# Side-chain choices for a minibinder against MucA

An arginine on a β-strand of MucA, a protein from Gammaproteobacteria, met this 65-residue minibinder in two ways: its backbone paired with one binder strand, while its side chain formed a salt bridge to another.

Target sequence: MVEARVSAGFPSPAEDYAETYLSLDELVNVRAPSVYLVRAGGDSLNGVGIFDGDVLVVDRAAVANQGEVVIALVDGEFTAKLLSYDQDGRPMLLPANPAYPAIILQEGEQLEIWGVVTDNLHSLRRR

Starting binder: MSVEFIGRISPDSPYYLDLEELEEVKREAREEGKKVYVYRKGNRLYASTEPAEDVDEVFILTLMN

Predicted starting complex, target first:
């Protein structure tokens, strides 16, 4: 049951599904429809080369693996973090900046991953 | 890290980026030892192995981990 608030401006799963099934030909050519662009804000992932103002290429059809940057829904807000698991197989969402805490999911909590970051477009604002 | 949705990869969305073109440019860059630039002019993103001038934003593609 999906009752959590979704950040304004993010596509819902229903919109994504409807667009994907417009026709069989479009379904066959859907390598692109699951991919989205999001702008990163803040400095919690500087350690993996993602900085404030960068643009993340996000694939919603990808299966997230340990060590990948994911977009996850936490407390009703989308956030980008590193996906990790502890020795007991419990998922964790890690920053790449020691100033920020990890988010450790407890037994019975479910991790809601919206998509996997596949590429970073690093802004060249600095001269 | 906070995130803000700015577009989806399709011809009729804001900030359109042709993924087939991007993959071709990435392959070219790898073969020639060049960097991949992505630049924005208006609502379109373009990939190139050459830097661009007179554009609204310029990015360099970085490898994820």
């Amino acid at each position: 049951m999906v009752e959590a608030r979704v950040s304004a401006g993010f596509p819902s799963p229903a919109e994504d599904y409807a667009e994907t099934y417009l026709s069989l030909d479009e379904l066959v050519n859907v390598r692109a429809p699951s991919v989205y662009l999001v702008r990163a804000g803040g400095d919690s992932l500087n350690g993996v080369g993602i900085f404030d103002g960068d643009v993340l290429v996000v694939d919603r059809a990808a299966v997230a693996n340990q060590g990948e940057v994911v977009i996850a829904l936490v407390d009703g807000e989308f956030t980008a973090k590193l996906l990790s698991y502890d020795q007991d197989g419990r998922p964790m969402l890690l920053p790449a900046n020691p100033a920020y805490p990890a988010i450790i999911l407890q037994e019975g909590e479910q991790l809601e991953i919206w998509g996997v970051v596949t590429d970073n477009l690093h802004s060249l604002r600095r001269r | 890290m906070s995130v803000e949705f700015i577009g989806r990869i399709s011809p009729d969305s804001p900030y359109y980026l042709d993924l087939e073109e991007l993959e071709e440019v990435k392959r070219e860059a790898r073969e020639e030892g060049k960097k991949v630039y992505v630049y924005r002019k208006g609502n379109r993103l373009y990939a190139s192995t050459e830097p661009a001038e007179d554009v609204d934003e310029v990015f360099i593609l970085t490898l994820m981990n």

That arginine was the target's Arg39. The binder's first strand ran along target residues Val35 to Gly41, and its fourth along Asn120 to Leu124. No affinity measurements support what follows; the structures and outcomes are all predictions. Each trial was compared with the reference, meaning the best design up to that point.

## The first strand, its loop and neighbouring contacts

Trial 1, I9N, greatly improved predicted binding. In the loop after the first strand, the binder's Ile9 had rested against target Ala32 and Val35. Asparagine kept the backbone hydrogen bond and the packing with Val35 but let go of Ala32. A small polar residue may suit this loop better, although the contacts hardly explain so large a gain. This variant became the reference.

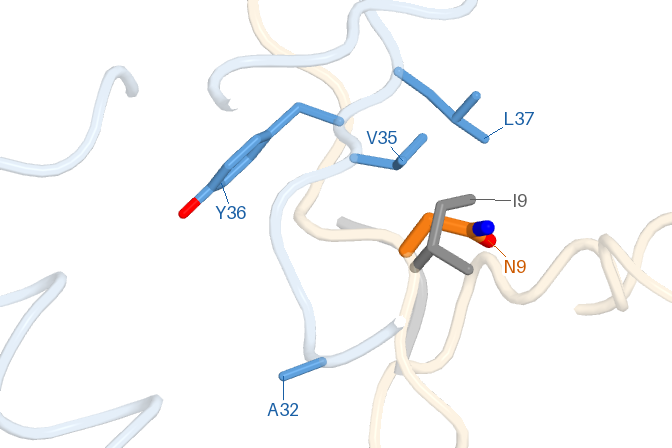
I9N beside target Ala32, Val35, Tyr36 and Leu37, with the old side chain in gray, the new one in orange and target residues in blue. In every panel, a dashed line is a polar contact in that particular model; the text follows the consensus of the predictions, so the two can differ.

In trial 2, E4P underperformed in silico. Proline preserved a backbone hydrogen bond to target Arg39 and added packing against it, while the binder's Met1 lost touch with target Asp43. Proline has no amide hydrogen and restricts the backbone, so it probably fitted poorly within the first strand.

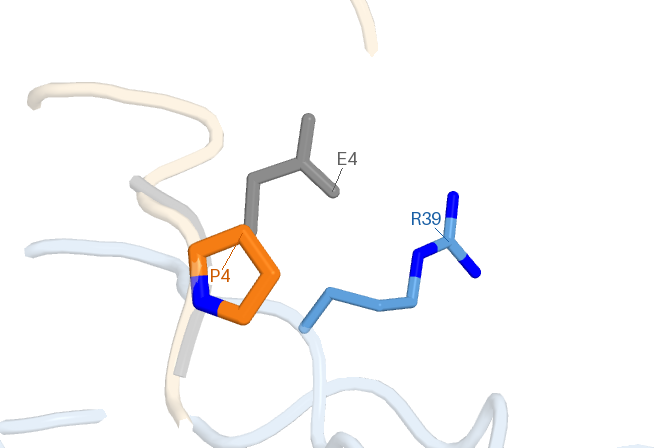
E4P next to target Arg39.

Y37W, in trial 3, left predicted binding essentially unchanged and was not kept. Tyr37, on the binder's second strand, had leaned on target Leu124, which tryptophan only grazed. The binder's Ile60 also lost its packing with target His122. The larger ring offered no evident advantage.

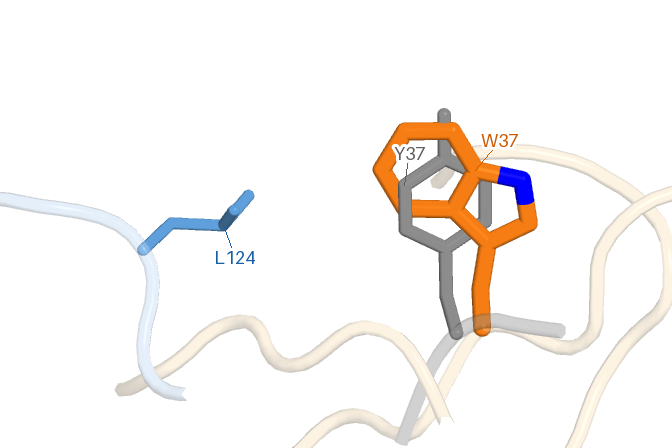
Y37W next to target Leu124.

Trial 4 made the change N9L, which was predicted to impair binding. Leucine held on to target Val35 and reached Leu37 as well, but the binder's Glu57 lost its salt bridge to Arg39 and its Phe59 came away from target Val55. With both isoleucine and leucine behind asparagine, this loop position seemed to disfavor aliphatic side chains.

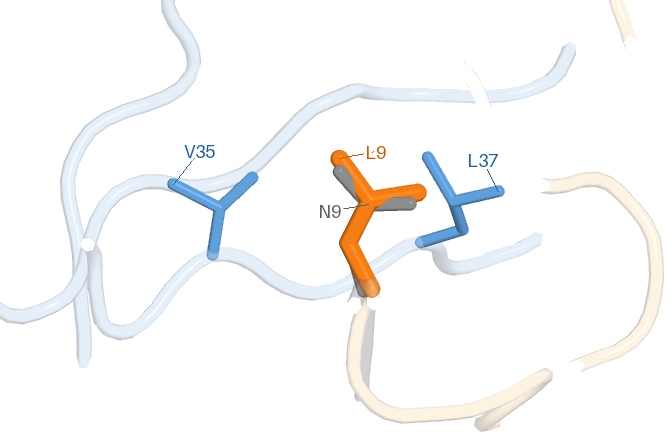
N9L with target Val35 and Leu37.

Trial 5 combined R8L and E57I and came out far behind in the prediction. In the reference, the binder's Arg8 lay against target Tyr36, and Glu57, on the fourth strand, paired with target Arg39. The variant could not be placed reliably on MucA, so its contacts are unknown. Removing the salt bridge is a plausible cause, but neither change was tested alone.

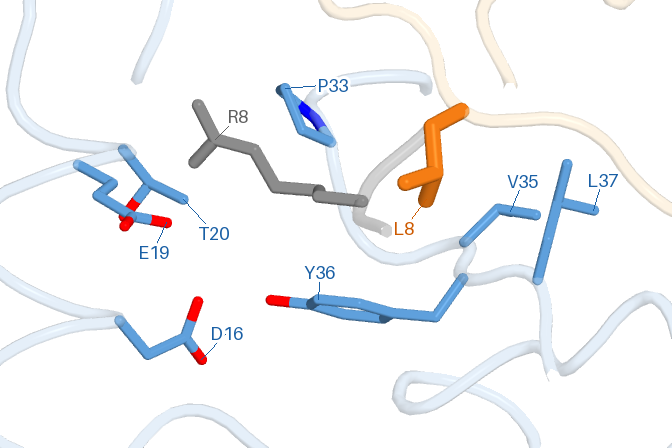
R8L, overlaid on the reference pose, near target Glu19, Pro33 and Tyr36.

With M1H and Y37F together in trial 6, predicted binding was reduced. The binder's Met1 had nestled among target residues including Ala40, Leu45, Ile50 and Ala80. Histidine retained the backbone hydrogen bonds but lay against Ser44, Lys81 and Tyr100 instead, while the binder's Phe37 still touched target Leu124. Vacating a hydrophobic pocket looks like the likelier cost, though the pairing leaves that unproven.

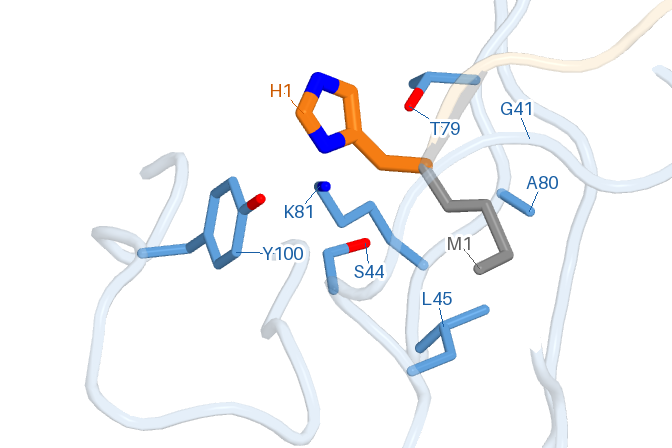
M1H among target Ser44, Leu45, Ala80, Lys81 and Tyr100.

## Along the two paired strands

V58Y outperformed the reference in silico in trial 7. Like valine, tyrosine at this fourth-strand position made a backbone hydrogen bond to target Leu124 and packed against it. A larger side chain may have covered that leucine more fully, but no new partner appeared to account for the gain. The reference now carried I9N and V58Y.

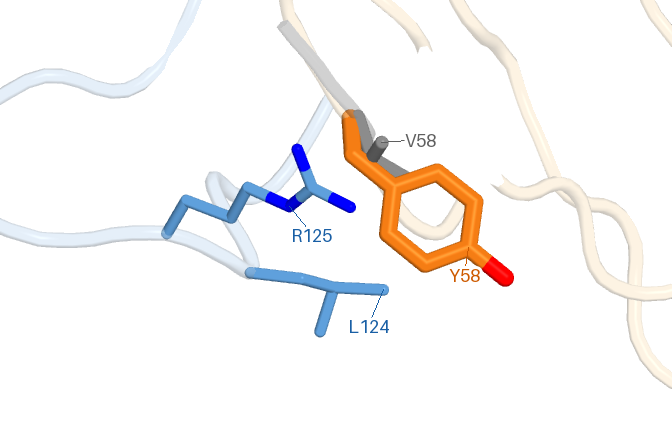
V58Y beside target Leu124 and Arg125.

Trial 8, I6L, came out about level in the prediction, and the reference stayed. Both isomers hydrogen-bonded through the backbone to target Leu37 and touched Leu37, Val38, Arg39 and Val55. Where the side chain branched appeared to matter little at this first-strand position.

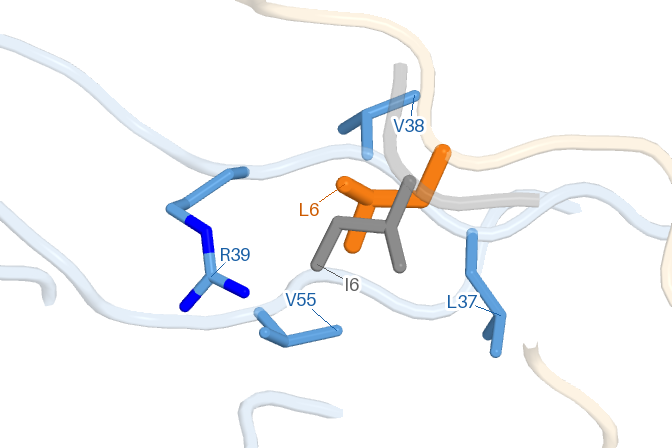
I6L against target Leu37, Val38, Arg39 and Val55.

Pairing F5L with I6L in trial 9 also left predicted binding about the same. The binder's Leu5 kept the contacts that Phe5 had made with target Phe10 and Tyr36 but gave up Gly9 and Pro11, and its Leu6 behaved as before. An aromatic ring at position 5 seemed dispensable in this setting. Neither change was carried forward.

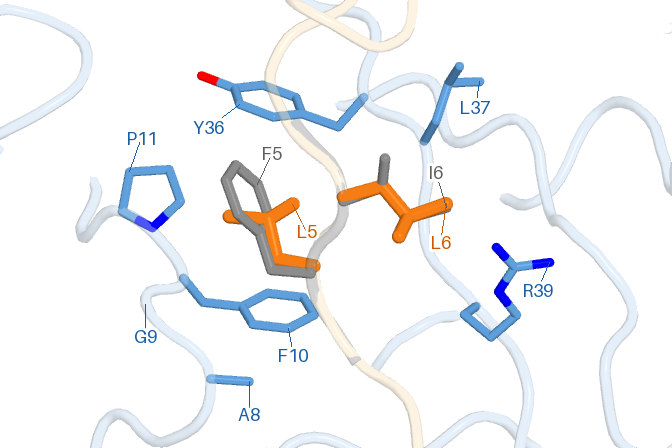
F5L and I6L near target Phe10, Pro11, Tyr36, Leu37 and Arg39.

In trial 10, I60V made no appreciable difference to predicted binding. Valine preserved the backbone hydrogen bond to target His122 and the packing with His122 and Leu124. Both residues are β-branched and favor strands, so isoleucine's extra carbon probably contributed little. The reference kept Ile60.

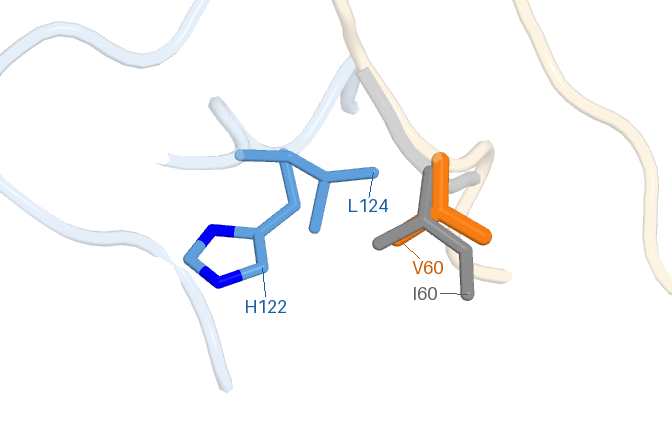
I60V with target His122 and Leu124.

## Around the target's Leu121

Trial 11 introduced F59I, and predicted binding was sharply reduced. From the fourth strand, the binder's Phe59 had spanned target Val55, Leu121, His122 and Ser123, whereas isoleucine reached only Leu121. The binder's Tyr37 and Val38 also lost their contacts with target Leu124 and Leu121, respectively. New polar interactions elsewhere did not compensate, suggesting that the broad ring helped seat this whole side of the binder.

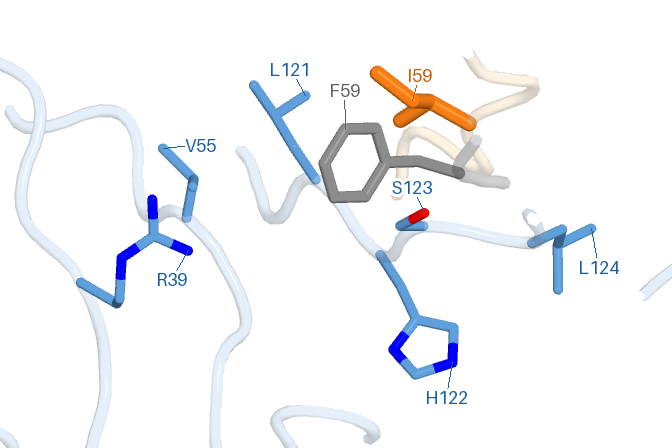
F59I among target Val55, Leu121, His122 and Ser123.

V38K, in trial 12, underperformed by a wide margin in silico. The binder's Val38, on the second strand, had sat against target Leu121, and the lysine variant gave no trustworthy bound arrangement. A long, charged side chain would be costly to bury there and might also have disturbed the binder's own fold.

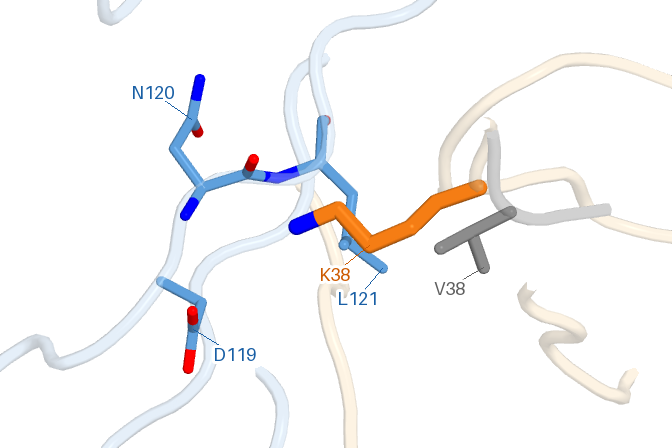
V38K, overlaid on the reference pose, near target Asp119, Asn120 and Leu121.

## The ends of the first strand

Predicted binding was effectively unchanged by R8E in trial 13. Glutamate still lay against target Tyr36 and also touched Pro33, while the binder's Met64 picked up target Ile50, Val69 and Asp119. Tolerance of a charge reversal suggested that position 8 did not need to be positive. Arg8 remained in the reference.

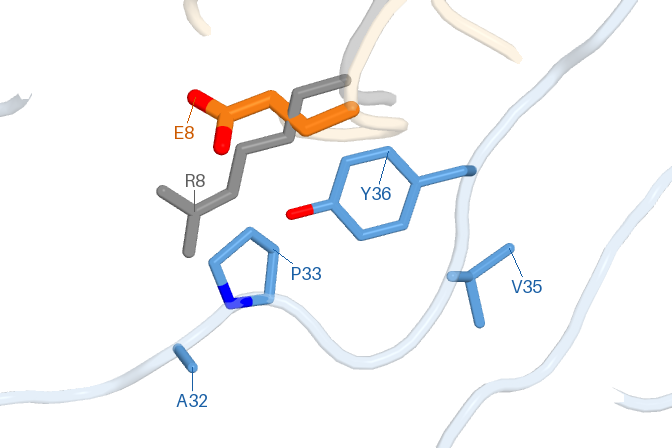
R8E beside target Pro33 and Tyr36.

Trial 14, V3F, came out behind in the prediction. The binder's Val3 had fitted against target Phe10, Val38, Ile71 and Phe78. Phenylalanine lost Ile71 and added Leu56, Thr79 and Ala80, while the binder's Met1 lost its packing along target Gly41 to Asp43. The ring may have crowded the site and displaced the binder's N-terminus, despite touching more of the target itself.

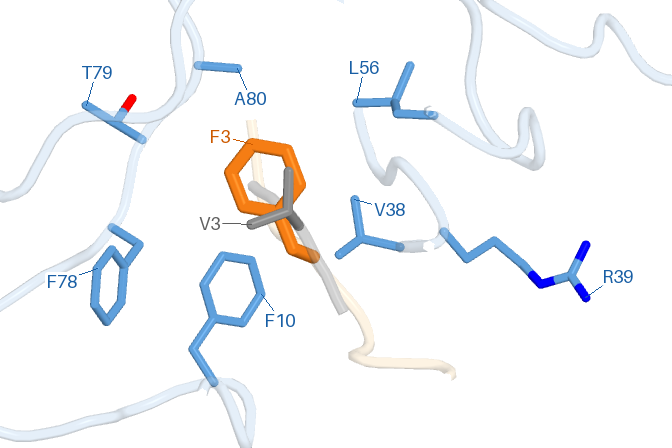
V3F among target Phe10, Val38, Leu56, Phe78 and Ala80.

## The strand pairing and the target's C-terminal stretch

In trial 15, G7I and Y58L together were predicted to improve binding. The binder's Ile7 kept glycine's backbone hydrogen bond to target Leu37. Its Leu58 retained the contacts with target Leu124 and extended both backbone bonding and packing to Arg125.

The first strand also rearranged: the binder's Phe5 gained a backbone hydrogen bond to target Arg39, its Ile6 lost one to Leu37, and its Glu4 formed a salt bridge with Arg126. Isoleucine may have stiffened the strand while leucine allowed longer pairing, but the credit cannot be divided. Both changes joined I9N in the reference.

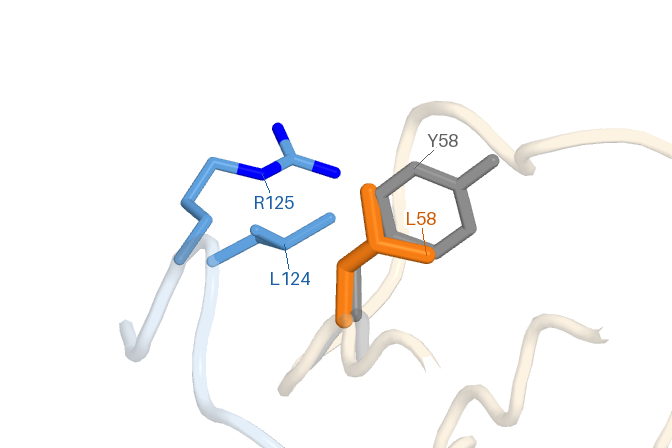
Y58L beside target Leu124 and Arg125.

E53T performed on a par with the reference in silico in trial 16 and was not adopted. Glutamate and threonine alike only brushed target Arg125 from a binder loop, consistent with a peripheral position.

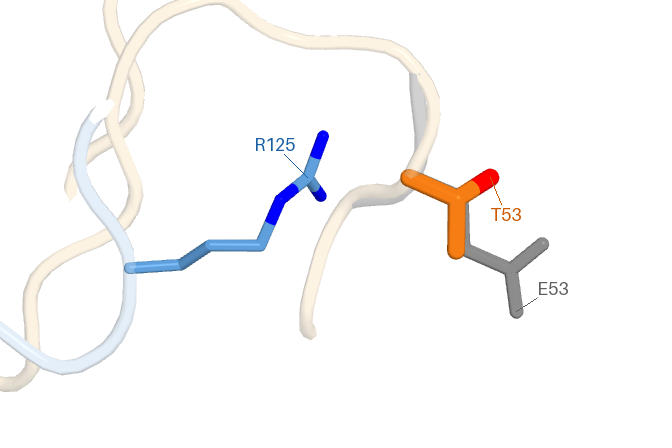
E53T near target Arg125.

## Between the target's Val55 and His122

Trial 17 tested F59R, which reduced predicted binding. Arginine reached the same target residues as phenylalanine and added hydrogen bonds to the backbones of Gly53 and Leu121. However, it brought a positive charge close to target Arg39, which lost its hydrogen bond with the binder's Tyr15. The salt bridge from binder Glu4 to target Arg126 also disappeared. Arginine apparently had the reach for this site but an unsuitable charge.

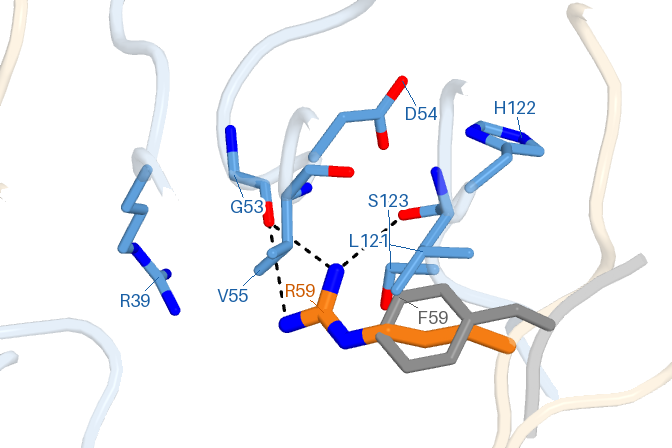
F59R among target Arg39, Gly53, Val55, Leu121 and His122.

I7V with F59I, in trial 18, fell far behind in the prediction. The binder's Val7 maintained the backbone hydrogen bond to target Leu37, but its Ile59 touched only Leu121 and His122, losing Val55 and Ser123. Since F59I alone had caused a large drop against an earlier reference, it was probably the main cause here. The effect of I7V remained unresolved.

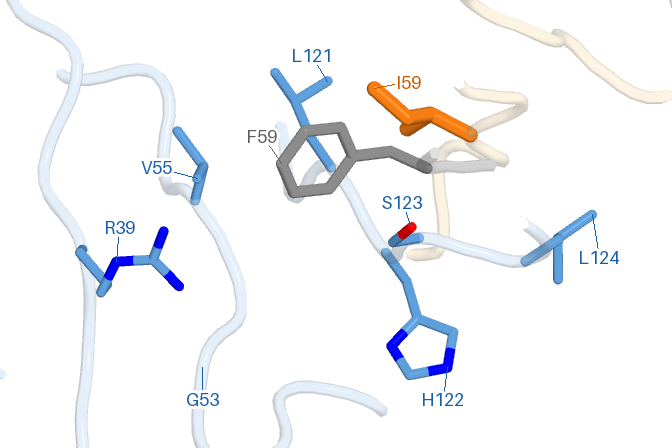
F59I with target Arg39, Val55, Leu121, His122 and Ser123.

## What MucA asks of a binder

The best design overall came from trial 15. It differed from the start by G7I, I9N and V58L, and far outperformed it in silico, with a confidently modelled interface.

Final binder: MSVEFIIRNSPDSPYYLDLEELEEVKREAREEGKKVYVYRKGNRLYASTEPAEDVDELFILTLMN

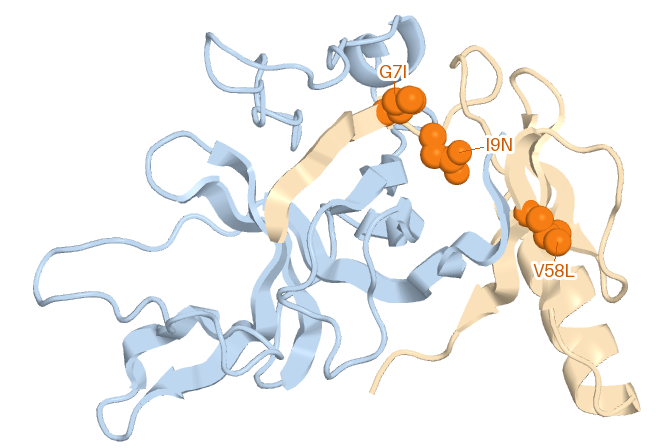
The final complex, with MucA in pale blue, the binder in pale orange and the side chains that differ from the start as orange spheres.

The predictions favored a binder that paired backbone to backbone with two stretches of MucA, Val35 to Gly41 and Asn120 to the C-terminus. The clearest side-chain preference was for a broad, uncharged ring at binder position 59, covering target Val55 and Leu121 to Ser123, supported by a small hydrophobic residue at position 38. Asparagine was preferred at loop position 9 and compact valine at position 3. Tyrosine beat valine at position 58, and leucine there did better still when combined with isoleucine at position 7. The binder's Met1 in its hydrophobic pocket and Glu57 opposite target Arg39 also looked worth keeping, although that evidence came from paired changes.

Binder positions 5, 6, 8, 37, 53 and 60 each tolerated a substitution. The predictions disfavored proline at position 4, a bulky ring at 3, aliphatic side chains at 9 and isoleucine at 59, as well as positive charge at 38 or 59, facing the hydrophobic surface around the target's Leu121.